Researcher: The binder covers a patchwork of loops and short strands, rich in aromatic and charged side chains, on a DKNYY domain-containing protein from Elizabethkingia anophelis.

The target is MMHQTFYFSDGSSADGTTQISSGYAKDKHQVYCYDHTGKVKILKGADPKTFVSCNNGKFAKDSRYIYYYFHQIKKADPKTWKLLDLEEGYSCDAKHAFRFKTCLKNTDIATLSIYEFTDKEGYTTKFLKDKNGLFDLDGTRITEDKLKKDYA

The starting nanobody is QVQLVESGGGLVQAGGSLRLSCAVSGRSLSNYNMGWFRQAPGKEREFVATILPAVDETLYADSVKGRFTISRDTAKNMVFLQMNSLKIEDTALYYCAVGSPDIIVNIRGAERYQYWGQGTQVTVSS

Folding the sequences together gives this model.
């Protein structure tokens, strides 16, 4: 068993684990993570042998799954998965698009792109777009006219 | 500069309801953690509720669970606190707070939030 101190973002440490990133640690048997309550949890389904943190520790993957913080991203295929925008949490694989941990329904991956809207105050919001139109931040379809009205 | 402006406070009888609003300006914060804290006279500031949109989680203080609901309007860059079944002990100055989405661990701590409003007073009378 490897014995290394798990250091958290506040400089504190955990017992007997190998730190992977600010939010993840592992031993031979399990991957550990912190949740929003401050409790250390076992990251269910994670394989410590293949588990790696990526993208400043916001995302992780193993041979079977993609993770966003302490959540598994359901339906994401690690073999074809890629990040599209780190800050807004956009990613996709060969079949699906995602925002953070949530799968967006009925996306056309071949035509997927980022659409940016900047309001009069200079704030830019990023949306997913495919050949069939735009997705609002909750993953539902939205027209360009309604988007410009809502985010003006 | 990021600015937070609370509104919706006031005087209300016990058992009543209020809805607090917090308008955030200065940058788009669509994925930032947004929360509410309160401070009663002579007491330390305490955590009330937070919403973490990037991980789709909420957290409430035990004293308000079931009575208060946090929500947000992402397009308007606003966060709300619906306060129902108000009690005299809910009397406090209520602060809106916003924190980086890169800090999601142990989010009850006030030190996890980088931007603060000036507060709105809620007074619950018998």
């Amino acid at each position: 068993m490897m014995h290394q101190t798990f250091y958290f973002s506040d400089g504190s440490s955990a017992d007997g684990t190998t730190q992977i990133s600010s939010g993840y640690a592992k031993d031979k048997h399990q991957v550990y993570c912190y949740d929003h309550t401050g409790k250390v949890k076992i990251l269910k389904g994670a394989d410590p042998k293949t588990f790696v943190s990526c993208n400043n520790g916001k995302f992780a993957k193993d041979s079977r799954y993609i993770y966003y913080y302490f959540h598994q991203i359901k339906k994401a295929d690690p073999k074809t998965w890629k990040l599209l925008d780190l800050e807004e949490g956009y990613s996709c694989d060969a079949k699906h698009a995602f925002r953070f941990k949530t799968c967006l329904k009925n996306t056309d991956i071949a035509t997927l792109s980022i659409y940016e809207f900047t309001d009069k105050e200079g704030y830019t919001t990023k949306f997913l777009k495919d050949k069939n139109g735009l997705f609002d931040l909750d993953g539902t379809r939205i027209t360009e006219d309604k988007l410009k009205k809502d985010y003006a | 500069q990021v600015q937070l402006v609370e509104s919706g406070g006031g005087l209300v009888q016990a058992g009543g309801s209020l809805r607090l609003s917090c308008a955030v300006s200065g940058r788009s914060l669509s994925n930032y953690n947004m929360g509410w804290f309160r401070q009663a006279p002579g007491k330390e500031r305490e955590f009330v509720a937070t919403i973490l949109p990037a991980v789709d989680e909420t957290l409430y203080a035990d004293s308000v669970k079931g009575r208060f609901t946090i929500s947000r309007d992402t397009a308007k860059n606003m966060v709300f606190l619906q306060m129902n079944s108000l009690k005299i002990e809910d009397t406090a100055l209520y602060y809106c707070a916003v924190g980086s989405p890169d800090i999601i661990v142990n989010i009850r701590g006030a030190e996890r939030y980088q931007y603060w409003g000036q507060g709105t007073q809620v007074t619950v009378s018998s």

How do they meet?

Modeller: With each chain numbered sequentially, the binder's CDR3 runs along target H36, CDR2 lies against target Y68 to H71 and F100, and CDR1 reaches target E87 and Y123. These structures, and every verdict on whether an edit strengthens, weakens or maintains binding, come from computation rather than measurement. Each step is compared with the parent, the best design so far.

Researcher: What does G26M do in CDR1?

Modeller: Computed binding goes down. The glycine's backbone hydrogen bonds to target Y123, whereas methionine finds no lasting partner. The pose shifts, and binder N31 loses its bond to target E87. Glycine may permit a loop shape that methionine disfavors.

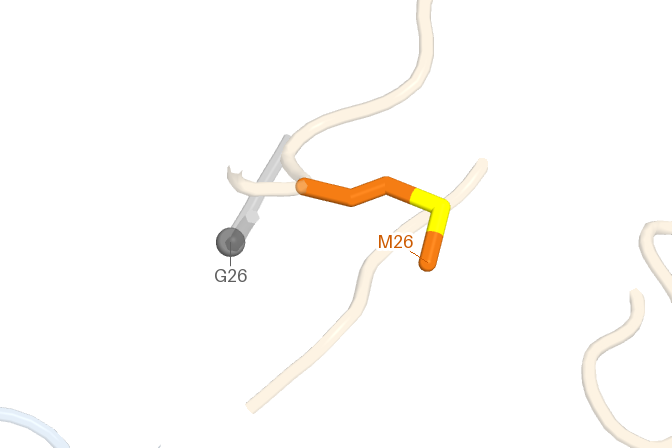
G26M, with the old binder laid onto the new pose, in the close-up colours of gray for old side chains, orange for new and blue for target residues, none of which is near enough to draw here. Each close-up shows one of several predicted models, with close polar atoms joined by dashes; the description keeps to bonds found in a majority of the models.

Researcher: And R27N, A54Y, L59R and V105A together?

Modeller: That is a large predicted loss, with no reliable placement of the binder. In the parent, A54 rests against target Y68 and F100, L59 against target H36, and V105 against target Y34. Tyrosine may crowd the first site while alanine underfills the last, but no edit is isolated.

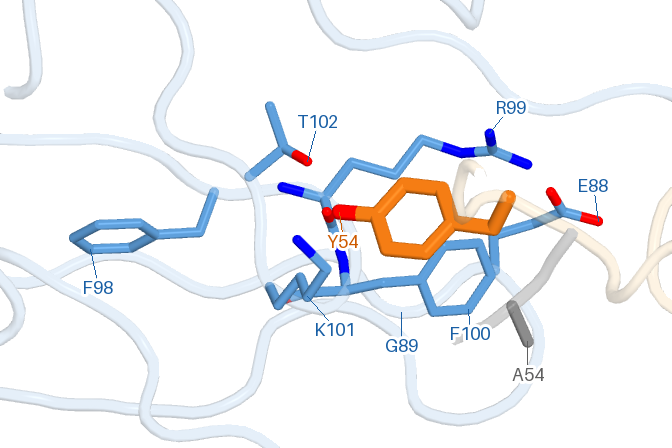
A54Y laid onto the earlier design's pose, near target R99, F100 and K101.

Researcher: What about G26M, R27Q, L52D and R108Q?

Modeller: They are expected to hurt badly, and the binding mode becomes uncertain. G26M is already unfavorable alone. The set also puts a charge at binder position 52, beside target H36, and removes R108, which hydrogen bonds to the target T37 backbone.

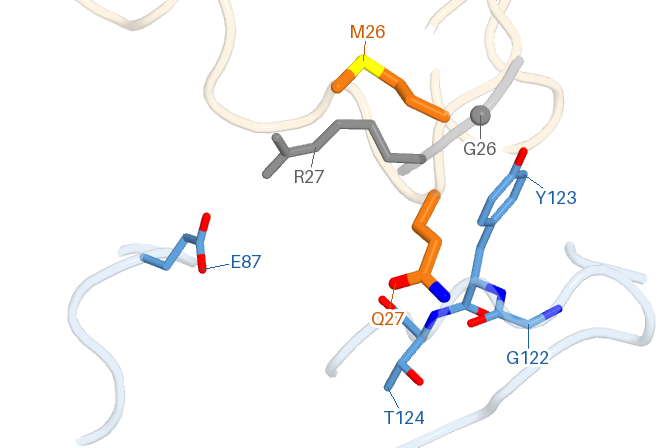
R27Q and G26M laid onto the earlier design's pose, near target E87 and Y123.

Researcher: How does S30K fare in CDR1?

Modeller: It brings a predicted gain and becomes the parent. Serine only grazes target E88, R99 and L137, while the long, positive lysine forms a salt bridge with target D136, a plausible source of the benefit. The pose shifts, bringing binder S28 against target D150 and Y151, while binder N31 leaves target E87 and F100.

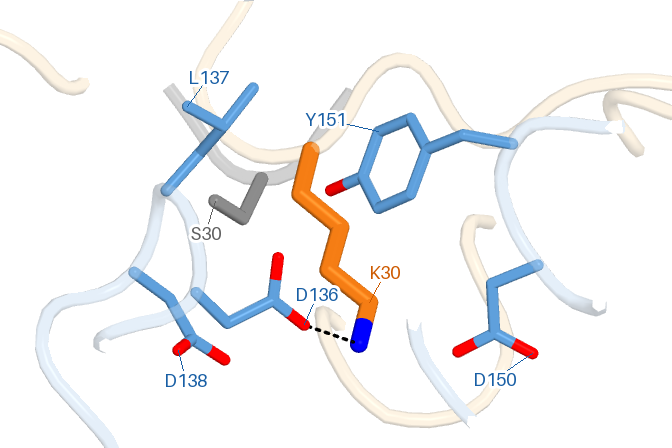
S30K with the old binder laid onto the new pose, near target D136, L137 and D138.

Researcher: What happens with E57P in CDR2?

Modeller: Computed binding drops sharply, and no dependable pose emerges. The glutamate lies against target H36, F70 and H71 and hydrogen bonds to H71. Proline cannot supply that side-chain bond and may also distort the backbone.

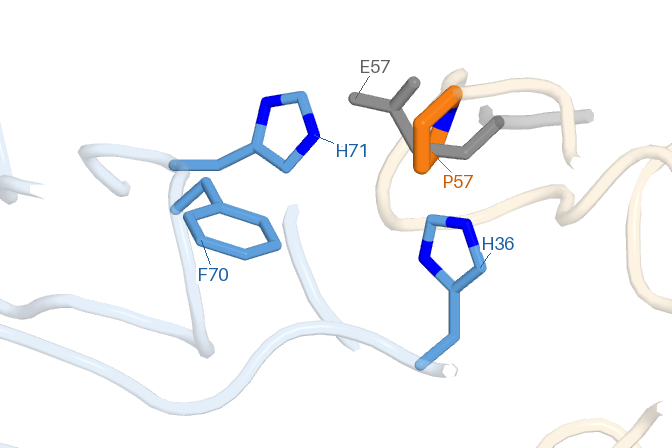
E57P beside target H36, F70 and H71.

Researcher: And R108V with G109R in CDR3?

Modeller: The pair outperforms the parent in silico and is carried forward. Valine gives up the arginine's hydrogen bond to target T37, and position 109 has no stable contact before or after, so local contacts don't explain the result. Elsewhere, binder K30 and N31 settle against target L137 and N31 bonds to target R99, while S28 lets go of target D150.

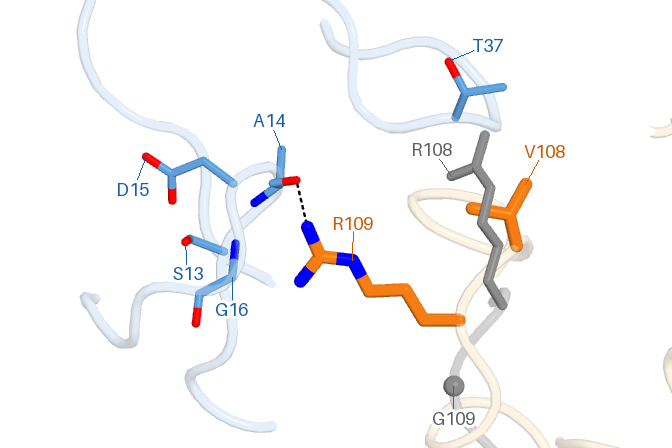
R108V and G109R near target D15, G16 and T37.

Researcher: What do R27Y and I103D do?

Modeller: They are expected to reduce affinity greatly. Tyrosine lies against target Y123 as arginine does, and position 103 remains marginal to the interface. However, binder P101 loses target F100, and D102 loses its backbone bond to target Y68. A new negative charge next to D102 may unsettle CDR3.

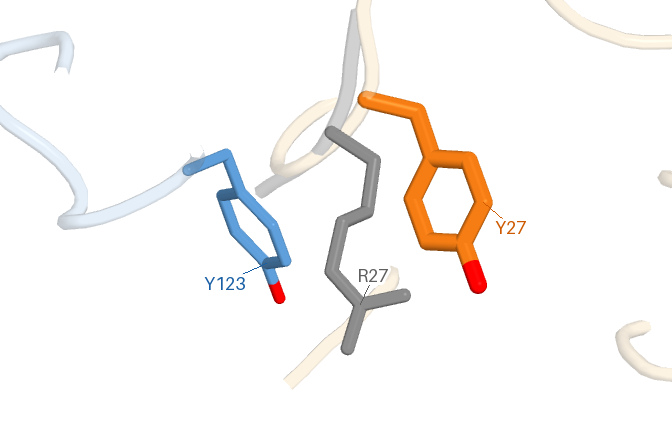
R27Y with the old binder laid onto the new pose, beside target Y123.

Researcher: What about L29I in CDR1?

Modeller: It underperforms in silico. Neither side chain keeps any contact with the target, so the interface offers no explanation. Branching nearer the backbone might alter how the loop folds.

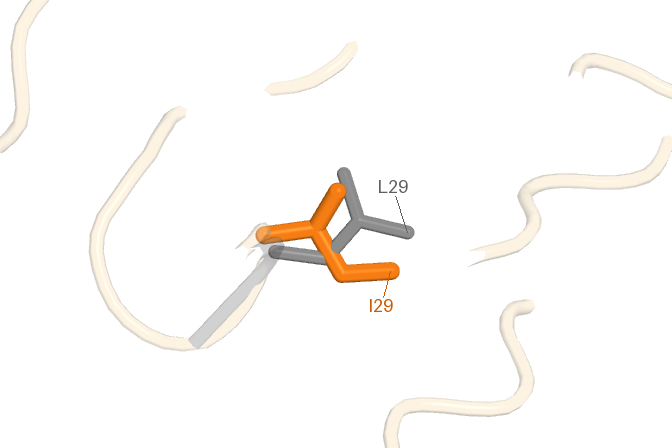
L29I, with no target residue near enough to draw.

Researcher: How do L52I and E57H fare in CDR2?

Modeller: The predicted loss is large. Isoleucine keeps leucine's contact with target H36. Histidine also touches H36, but lacks the glutamate's hydrogen bond to it in this parent and its contact with target H71. Together with E57P, that suggests glutamate suits these histidines, though L52I may contribute.

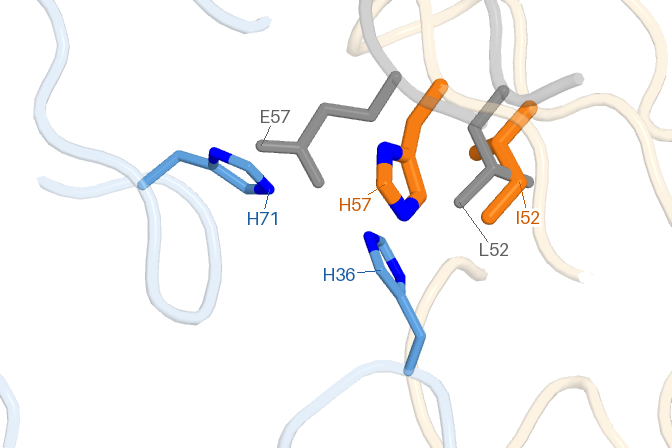
E57H and L52I beside target H36 and H71.

Researcher: And I103F with I104Y in CDR3?

Modeller: Computed binding falls steeply, leaving the pose unresolved. Binder I103 only brushes the target, but I104 nestles against target H36 and Y69 and makes a backbone hydrogen bond with H36. Adjacent aromatic rings may be too bulky here.

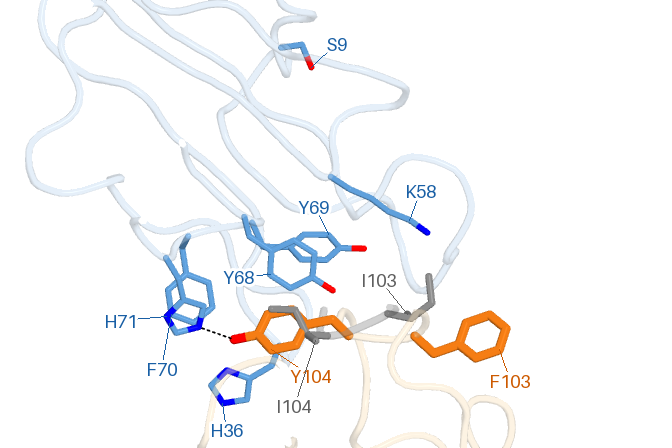
I104Y and I103F near target H36, K58, Y69 and F70.

Researcher: What does S28P do in CDR1?

Modeller: Predicted binding is about the same, so the parent stays. Proline leans on target Y151 as serine does, although binder K30 slips off target L137. The loop seems to tolerate a rigid residue here.

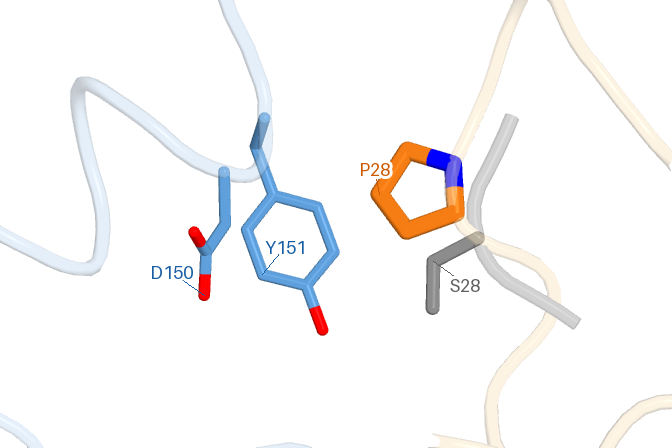
S28P beside target D150 and Y151.

Researcher: What about S28L, I103K, I107F and R109L?

Modeller: The combination is expected to hurt considerably. Position 28 trades target Y151 for D150, K103 has no lasting contact, and L109 merely skims target I20. Phenylalanine touches target H36 but loses the backbone pairing that I107 has with it, and binder D102 loses its hold on target Y68 and F100. A disturbed CDR3 is a plausible cause.

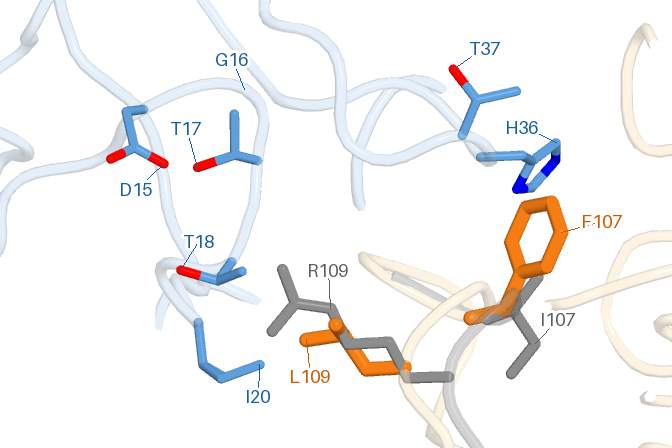
I107F and R109L near target I20, H36 and T37.

Researcher: And Y32F, V55A, I107L and R112N?

Modeller: They underperform by a wide margin in silico. Leucine preserves the backbone pairing with target H36, and positions 32 and 112 have little contact to lose. V55, though, fits against target Y68, H71 and K101, whereas alanine hardly reaches K101. Binder A54 and E57 also lose their links to target F100 and H36, respectively, so the smaller side chain may loosen CDR2.

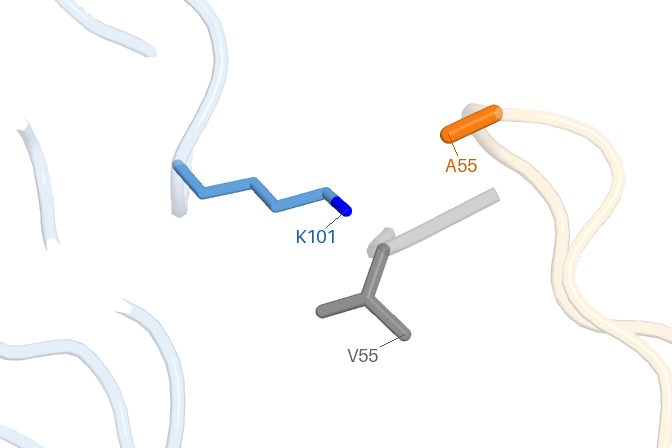
V55A with the old binder laid onto the new pose, beside target K101.

Researcher: How do Y32P and R112Q fare?

Modeller: They give a predicted loss. Glutamine gains a contact with target I20, but proline drops the tyrosine's faint touch on target Y123. Binder N31 also loses its bond to target R99, and P101 leaves target F100. Proline may be reshaping CDR1.

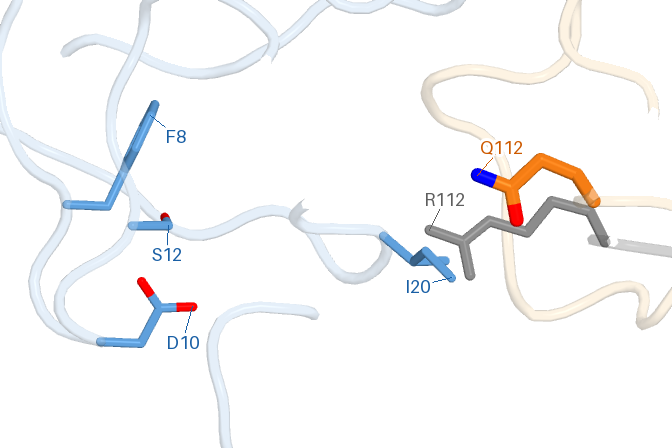
R112Q near target F8, D10, S12 and I20.

Researcher: What happens with S28N, N31L, P101A and I103V?

Modeller: They are expected to enhance affinity, and this becomes the parent. N28 keeps target Y151 and adds a hydrogen bond to the target D150 backbone. L31 gives up the bond to target R99 but lies against target Y123 and L137, which suit a hydrophobic side chain. Binder K30 now forms a salt bridge with target D138. A101 and V103 make only light contact, so CDR1 looks the likelier source, though the edits are not separated.

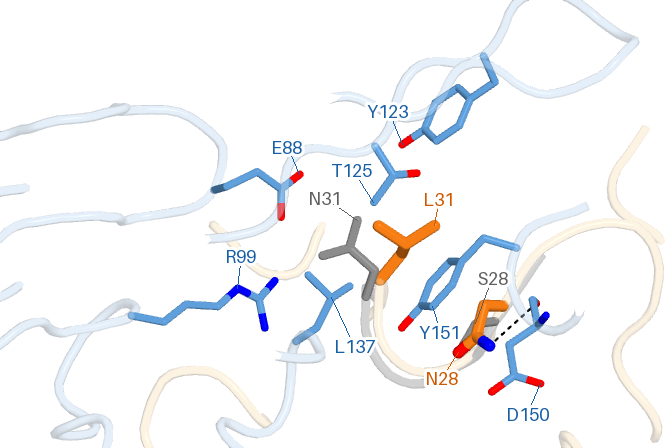
N31L and S28N near target R99, Y123, L137, D150 and Y151.

Researcher: And A54F, D102Y, I104F and V105I?

Modeller: Computed binding goes far down, with no trustworthy pose. D102Y removes a salt bridge to target K58. The other edits enlarge side chains already seated against target F100, H36, Y69 and Y34, so crowding may add to the loss of charge.

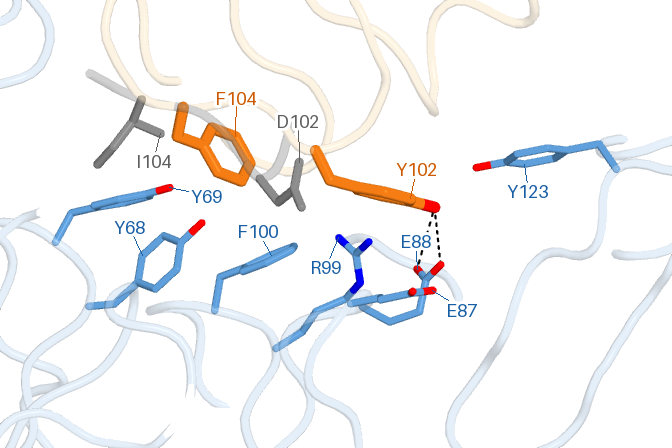
D102Y and I104F near target Y68, Y69 and F100.

Researcher: Which design comes out best overall?

Modeller: The one carrying S28N, S30K, N31L, P101A, I103V, R108V and G109R. It far outperforms the start in silico, and its modelled interface is confident.

Its sequence is QVQLVESGGGLVQAGGSLRLSCAVSGRNLKLYNMGWFRQAPGKEREFVATILPAVDETLYADSVKGRFTISRDTAKNMVFLQMNSLKIEDTALYYCAVGSADVIVNIVRAERYQYWGQGTQVTVSS

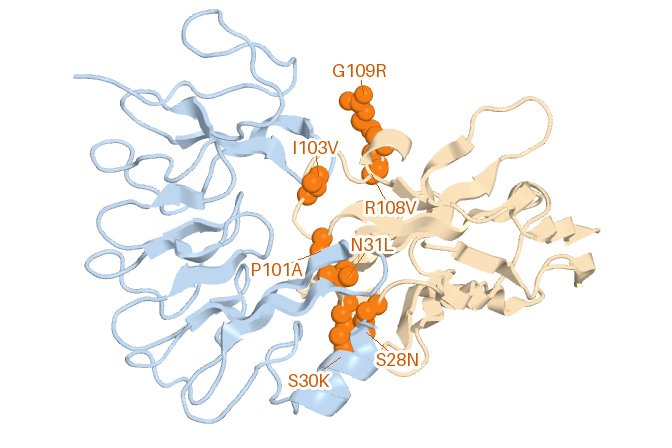
The whole final complex, with the target pale blue, the binder pale orange and side chains that differ from the start as orange spheres.

Researcher: What does this target want from a binder?

Modeller: In CDR1, the predictions favor lysine at 30 for target D136 and D138 and, as part of a combination, leucine at 31 for target Y123 and L137 and asparagine at 28 for target D150 and Y151. In CDR2, they favor a small residue at 54 by target F100, valine at 55 among target Y68, H71 and K101, and glutamate at 57 for target H36 and H71. In CDR3, they favor aspartate at 102 for target K58, aliphatic residues at 104 and 105 against target Y69, and backbone pairing of 106 and 107 with target H36.

They disfavor G26M, L29I and E57P individually. On weaker evidence from combined edits, they also argue against aromatic rings at binder positions 54, 104 and 107, a charge at 103, and shrinking V55.